# Mutating a nanobody against a bacterial ferredoxin

The target was a bacterial ferredoxin, and the binder was a 118-residue nanobody. Every structure and outcome here was computed, with nothing measured in a laboratory.

Target sequence: MSDWVRVACADEVQAGTPFATTLDDDALLLARLGDDIVALEDLCTHDGSEISGGCIVDGAIECPRHGARFCLRTGEVLSPPAYEGLHVFPVRIEDGAVWVRDDRWD

Starting nanobody: EVQLVESGGGLVQPGGSLTLSCAASGSLSSYGHLAWYRQAPGKKRELVAGIRLFGITKYMDSVKGRFTISRDNAKNSVYLQMNSLRAEDTAVYYCAAKRSGPGPPFYWGQGTLVTVSS

Folding the sequences together gives this model.
């Protein structure tokens, strides 16, 4: 089981704006949804590009390259050209910081 | 649903090398997480190496620099190259695959035994 990693200050993650950071050496996307912060792979499963440059609309992020959409809460792919979802990581907010654990391999 | 069959296990001396192979019954392109796990007697099954889409990999600390995971989608196969083997690498090695997202379990192979002994 991987340890929790501090990935950002919580106040850096603003509503409506995808926030790019890293989890260890991997690209990580944070987004604020209501009172929650969610963490996902910053990866378009269509072509491998980062999706953090895209737009958040109605709880989904749209990849800026080819428009694939992903649900931010579930990681579920919502539209072509992607057909594989994103991993959603566990998040803790402690001491003003965002902590994420890589549970992909548990 | 995919079926996974491991091969390449055996007896090897410390310092030796083995390549494990995992053949899938169908396309691996729809399985965004592929991995090798191992289980030594009396221990819990543990991740050895994982490979995500686009070459993103993870290794347990004790195997970094010695083991390499790879995938070959054209052959529907996953590989583990194991170099500089040590007695503590002795275990049954399992190939595993899953889709991304909540809920789907890993699909597991039956395992292949690796014994590192002089």
């Amino acid at each position: 089981m991987s340890d929790w990693v501090r990935v950002a200050c919580a106040d850096e993650v603003q509503a409506g704006t995808p926030f790019a950071t890293t989890l260890d050496d991997d690209a990580l996307l944070l987004a604020r949804l209501g009172d929650d912060i969610v963490a996902l792979e910053d990866l378009c499963t269509h072509d491998g590009s980062e999706i953090s440059g895209g737009c958040i609309v109605d709880g989904a992020i749209e990849c800026p390259r080819h428009g694939a959409r992903f649900c931010l809460r579930t990681g579920e792919v919502l539209s072509p050209p992607a057909y594989e979802g994103l991993h959603v990581f566990p998040v803790r907010i402690e001491d003003g910081a965002v902590w994420v654990r890589d549970d992909r391999w548990d | 649903e995919v079926q996974l069959v491991e091969s390449g296990g055996g007896l090897v001396q410390p310092g030796g090398s083995l390549t494990l192979s995992c053949a899938a019954s169908g396309s691996l392109s729809s399985y965004g997480h592929l991995a090798w796990y191992r289980q030594a007697p009396g221990k819990k099954r543990e991740l050895v190496a994982g490979i995500r889409l686009f070459g993103i990999t993870k290794y347990m600390d004790s195997v970094k620099g010695r083991f390499t995971i790879s995938r070959d989608n054209a052959k529907n196969s996953v590989y583990l190259q194991m170099n500089s083997l040590r007695a503590e690498d002795t275990a049954v090695y399992y190939c595993a695959a899953k889709r991304s997202g909540p809920g789907p379990p890993f699909y597991w192979g039956q395992g292949t035994l690796v014994t590192v002994s002089s």

Numbering runs sequentially along each chain, not by an antibody scheme, and residues belong to the binder unless marked as the target's.

In the starting model, H33, A35, L47 and K58 gathered around target W105, while Y37 hydrogen-bonded to its backbone. In CDR2, R52 formed a salt bridge with target E41, and F54 lay against the target's L43–G48 loop. CDR3 reached target E84, G85 and R104. This design was the first lead, and each round began from the current lead.

## Round 1: K98R

K98, in CDR3, hydrogen-bonded to the backbone of target R104. Relative to the current lead, K98R gave an equivalent predicted binder and was set aside. Arginine made the same bond, suggesting that either long, basic side chain could serve.

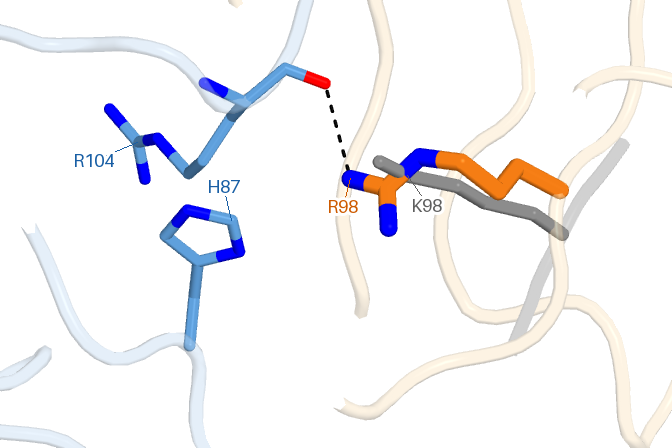
K98R beside target H87 and R104, with the old side chain gray, the new one orange and target residues blue. Throughout, dashed lines are the polar contacts of just the one model drawn; the text goes by what most predictions agree on, which may be fewer bonds.

## Round 2: S30G/G32H/I51V/S100Y

S30 and G32 in CDR1 grazed target E84, and I51 in CDR2 grazed target W105. S100 in CDR3 hydrogen-bonded to target E84. According to the prediction, the variant was no better or worse at holding the target, so the lead stayed.

H32 rested against target E84, and Y100 against target G85 and L86. The added packing may have offset the loss of serine's hydrogen bonding.

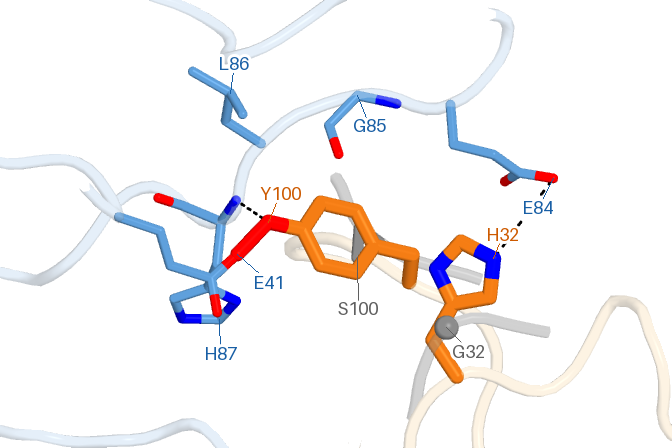
S100Y and G32H near target E84, G85 and L86.

## Round 3: R99Q

R99, in CDR3, had no lasting contact with the target. Following R99Q, predicted binding was essentially unaltered, and the mutation was not kept. Glutamine made no steady contact either, which probably explains why removing the charge mattered little.

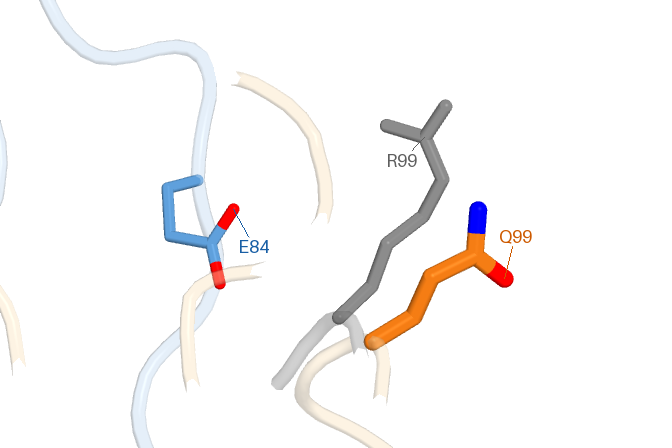
R99Q shown with target E84.

## Round 4: H33F/K98R/P102K

H33, in CDR1, lay against target R104 and W105. In CDR3, K98 bonded to the target R104 backbone and P102 skimmed target T74. The variant was predicted to perform better than the current lead and replaced it.

F33 kept histidine's partners and added target H87, to which R98 also hydrogen-bonded. K102 met target V88, while S100 and G101 gained hydrogen bonds to target G85 and H87, respectively. Fuller engagement of this loop probably helped, though no single mutation could be credited.

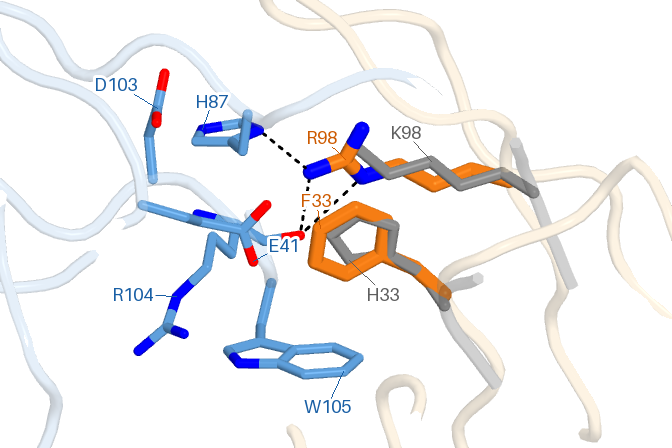
H33F and K98R around target H87, R104 and W105.

## Round 5: S30N/G32Y/I51L/I56H

S30 and G32 sat at the edge of target E84, I51 brushed target W105, and I56 in CDR2 leaned on target L43. The variant was expected to bind far less strongly and was discarded.

Y32 pressed against target T45 and E84. R52 lost its links to target E84 and G85 and, although it paired with target D26, came close to the like-charged target R104. The bulky tyrosine may have displaced it.

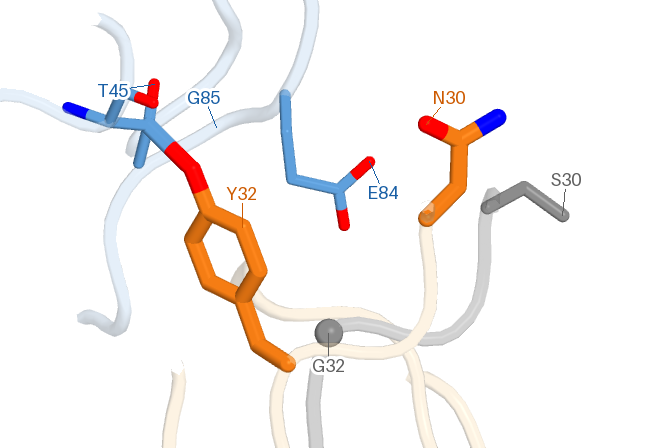
G32Y and S30N near target T45, E84 and G85.

## Round 6: R52I/F54Y/K102Y

R52 formed salt bridges with target E41 and E84 and bonded to the target G85 backbone. F54 covered the target's L43–G48 loop, and K102 touched target V88. These mutations made a much poorer predicted binder than the current lead and were dropped.

Y54 kept its packing and added hydrogen bonds to the loop's backbone, while Y102 shifted to target T74. I52 merely rested on target W105, so the lost salt bridges plausibly outweighed any gain.

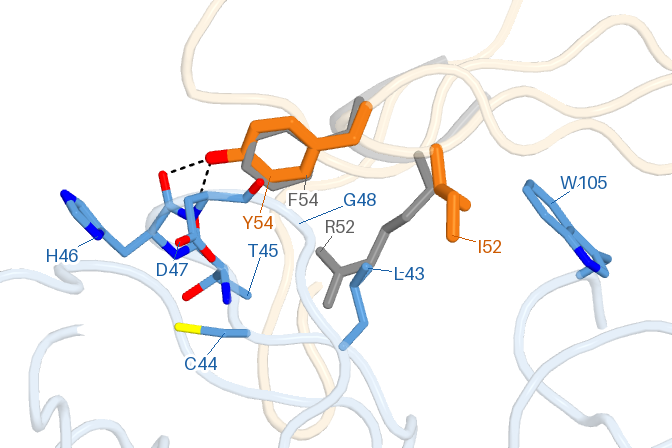
F54Y and R52I with the target's L43–G48 loop and W105.

## Round 7: S100A

S100 hydrogen-bonded to target E84 and the backbone of target G85. In the prediction, S100A made the nanobody better at holding the target, and it was carried forward.

A100 nestled against target G85 and L86, and G101 gained a backbone-to-backbone hydrogen bond with target V88. Giving up the hydroxyl apparently let CDR3 align better with the target's main chain.

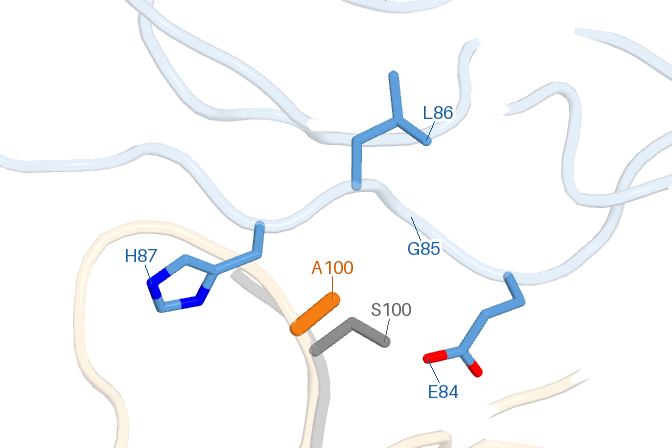
S100A beside target E84, G85, L86 and H87.

## Round 8: L34A/I56R/G103N

L34 in CDR1 scarcely reached target W105, I56 lay on target L43, and G103 in CDR3 had no stable partner. After these mutations, modelled binding was about unchanged, and the lead stood.

R56 formed a salt bridge with target D26, but F54 lost target L43 and R98 lost its bond to target H87. Gains and losses may have cancelled.

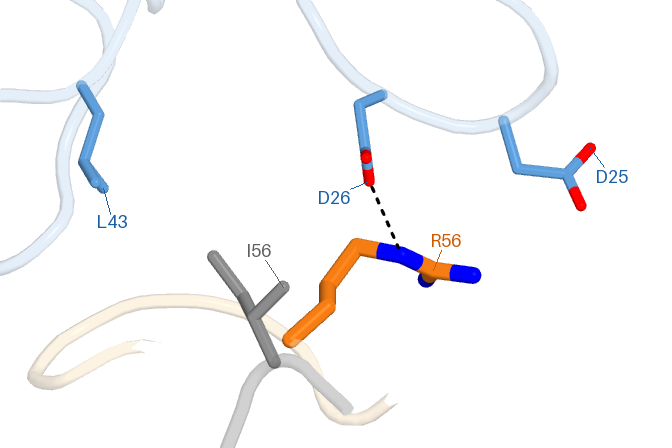
I56R near target D25, D26 and L43.

## Round 9: I56R

Here I56, which contacted target L43, was mutated alone. The variant performed on par with the current lead in the prediction and was not adopted. This time R56 found no steady partner, suggesting that the isoleucine contact was dispensable and the earlier salt bridge unreliable.

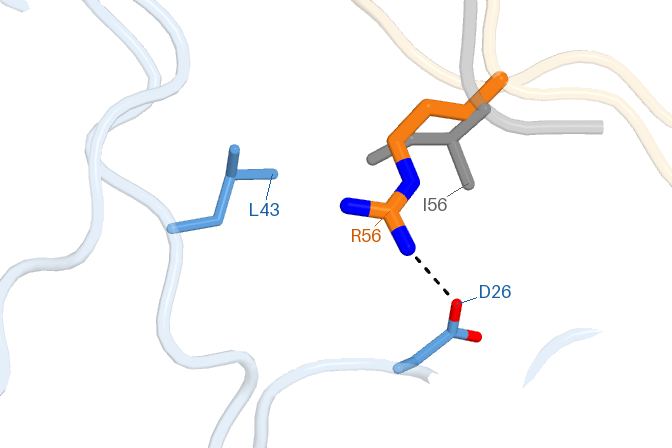
I56R with target D26 and L43.

## Round 10: S30G/G50A/F54D

S30 lightly touched target E84, and G50 in CDR2 grazed target W105. F54 spread across target L43 and T45–G48. The variant was expected to bind much less strongly and was rejected.

No reliable pose emerged, so new contacts could not be read. Aspartate would remove the aromatic surface and put negative charge near target D47, a plausible but unisolated cause.

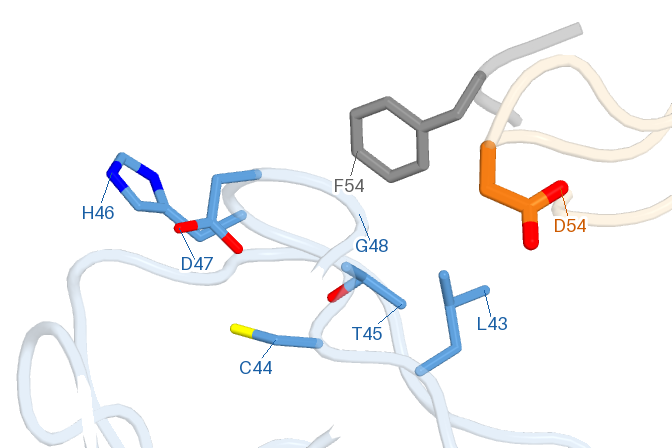
F54D laid onto the current lead's pose, beside the target's L43–G48 loop.

## Round 11: A35L/R98Y/G101F

A35 in CDR1 sat against target W105, and R98 bonded to target H87 and R104. The G101 backbone hydrogen-bonded to target L86, H87 and V88. Relative to the current lead, this was a poorer predicted binder, and it was not kept.

F101 lay against target G75, E76 and G85 without those backbone bonds. Y98 kept only the bond to target R104, L35 hardly touched target W105, and Y37 lost its bond there. Larger side chains may have disturbed both snug sites.

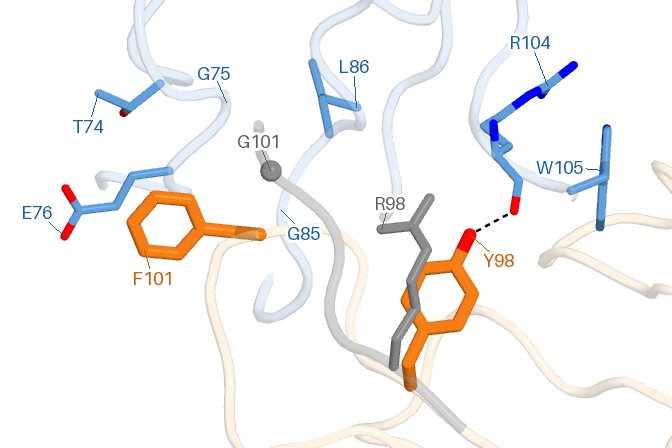
G101F and R98Y with target G75, E76, G85 and R104.

## Round 12: R52M

R52 linked target E41, E84 and G85. According to the prediction, R52M made the nanobody far worse at holding the target, so arginine stayed.

Methionine settled against target R104 and W105, and G32 lost a backbone hydrogen bond to target E84. This single mutation suggests that a long side chain is not enough: the acidic site favors arginine's charge and hydrogen-bond donors.

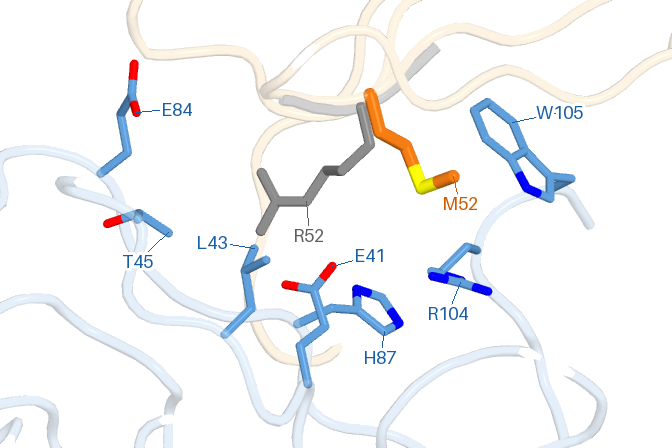
R52M among target E41, E84, R104 and W105.

## Round 13: F33H/L34A/R98K

F33 contacted target H87, R104 and W105, L34 grazed target W105, and R98 bonded to target H87 and R104. Following these mutations, predicted binding was sharply reduced, and the lead was retained.

H33 and K98 both lacked contact with target H87, and G101 lost its bond to it. Because lysine and arginine had tied in round 1 and L34A was tolerated in round 8, losing phenylalanine was the likeliest cause, though it was not tested alone.

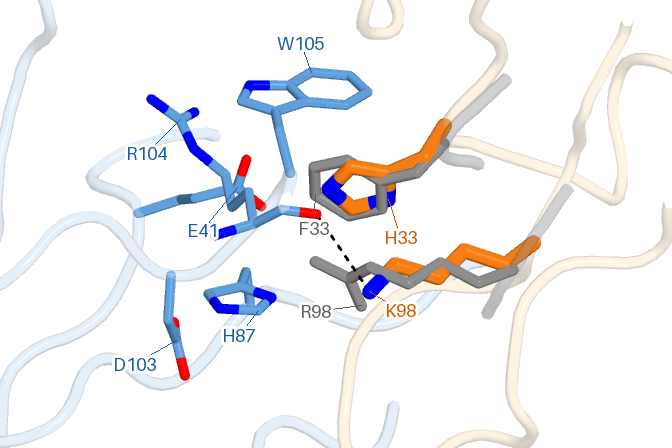
F33H and R98K around target H87, R104 and W105.

## Round 14: L53R/F54Q/G101L

L53 in CDR2 touched target T45, F54 covered the surrounding loop, and G101 paired with the target's L86–V88 stretch. The variant was computed to perform far worse than the current lead and was dropped.

R53 gained a salt bridge to target E84, and Q54 made hydrogen bonds but covered less of the loop. L101 met target E76 without the backbone pairing. The new polar contacts apparently could not replace what was lost.

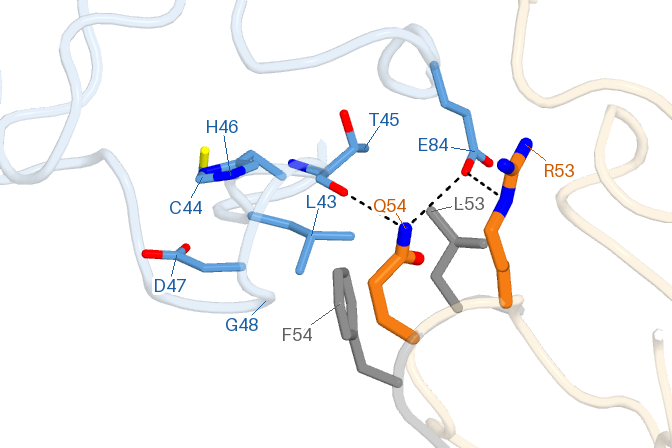
F54Q and L53R beside the target's L43–G48 loop and E84.

## Round 15: S29K/G32D/R52N

Target E84 was grazed by S29 in CDR1, hydrogen-bonded by the G32 backbone and salt-bridged by R52. The variant was predicted to bind far more weakly and was discarded.

It had no dependable pose from which to read contacts. Removing a positive charge while adding a negative one near target E84 probably disfavored docking.

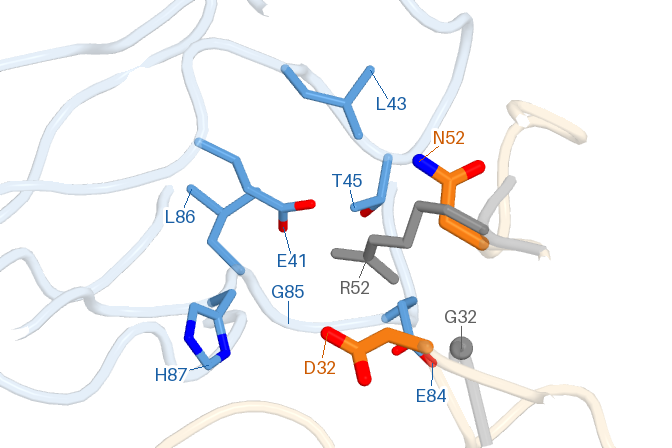
R52N and G32D laid onto the current lead's pose, near target E41, E84 and G85.

## Round 16: I56R/R98K/G103N/P104T

I56 rested on target L43, and R98 bonded to target H87 and R104. G103 and P104, in CDR3, had no steady partners. Together the mutations gave a better predicted binder, which became the lead.

K98 kept the bond to the target R104 backbone, N103 only brushed target D103, and R56 and T104 made no lasting contact. These contacts do not explain the gain, although replacing glycine and proline might have altered CDR3's preferred shape.

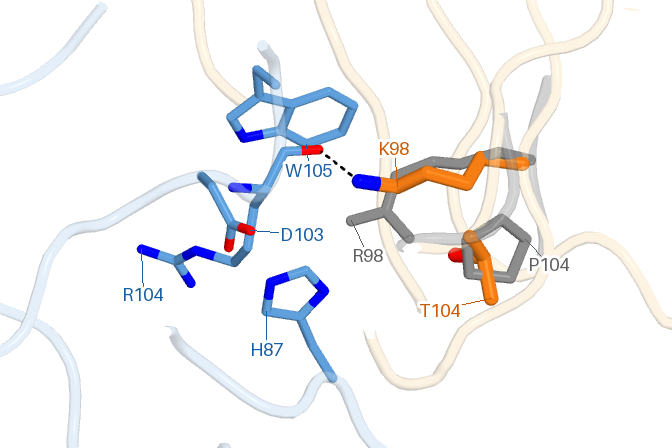
R98K and P104T with target H87, D103, R104 and W105.

## The final design

The best design came from round 16 and was predicted to bind far better than the start, with a confidently modelled interface. It carried H33F/I56R/S100A/P102K/G103N/P104T, position 98 having returned to lysine.

Final sequence: EVQLVESGGGLVQPGGSLTLSCAASGSLSSYGFLAWYRQAPGKKRELVAGIRLFGRTKYMDSVKGRFTISRDNAKNSVYLQMNSLRAEDTAVYYCAAKRAGKNTPFYWGQGTLVTVSS

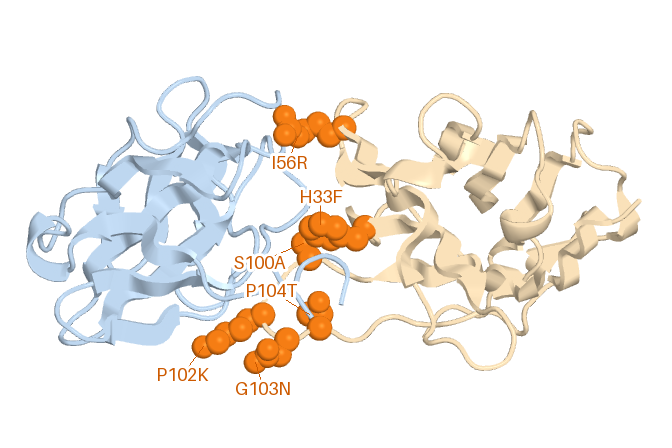
The final complex, with the target pale blue, the binder pale orange and side chains that differ from the start as orange spheres.

## What this target wants from a binder

The predictions most clearly favor arginine at position 52, between target E41 and E84. They also favor keeping phenylalanine at 54 against the target's L43–G48 loop, and at 33 against target H87, R104 and W105, although neither position was changed alone. A35, Y37, L47, K58 and F106 complete the site around target W105.

In CDR3, they favor lysine or arginine at 98 for the target R104 backbone, and small residues, A100 and G101, where the main chain pairs with target L86 and V88. Positions 56 and 99 appear more forgiving.

The modelled results argue against neutralizing 52, trading the ring at 54 for a smaller polar group, or adding bulk at 101. Extra hydrogen bonds and salt bridges did not rescue predicted binding when these core contacts were lost.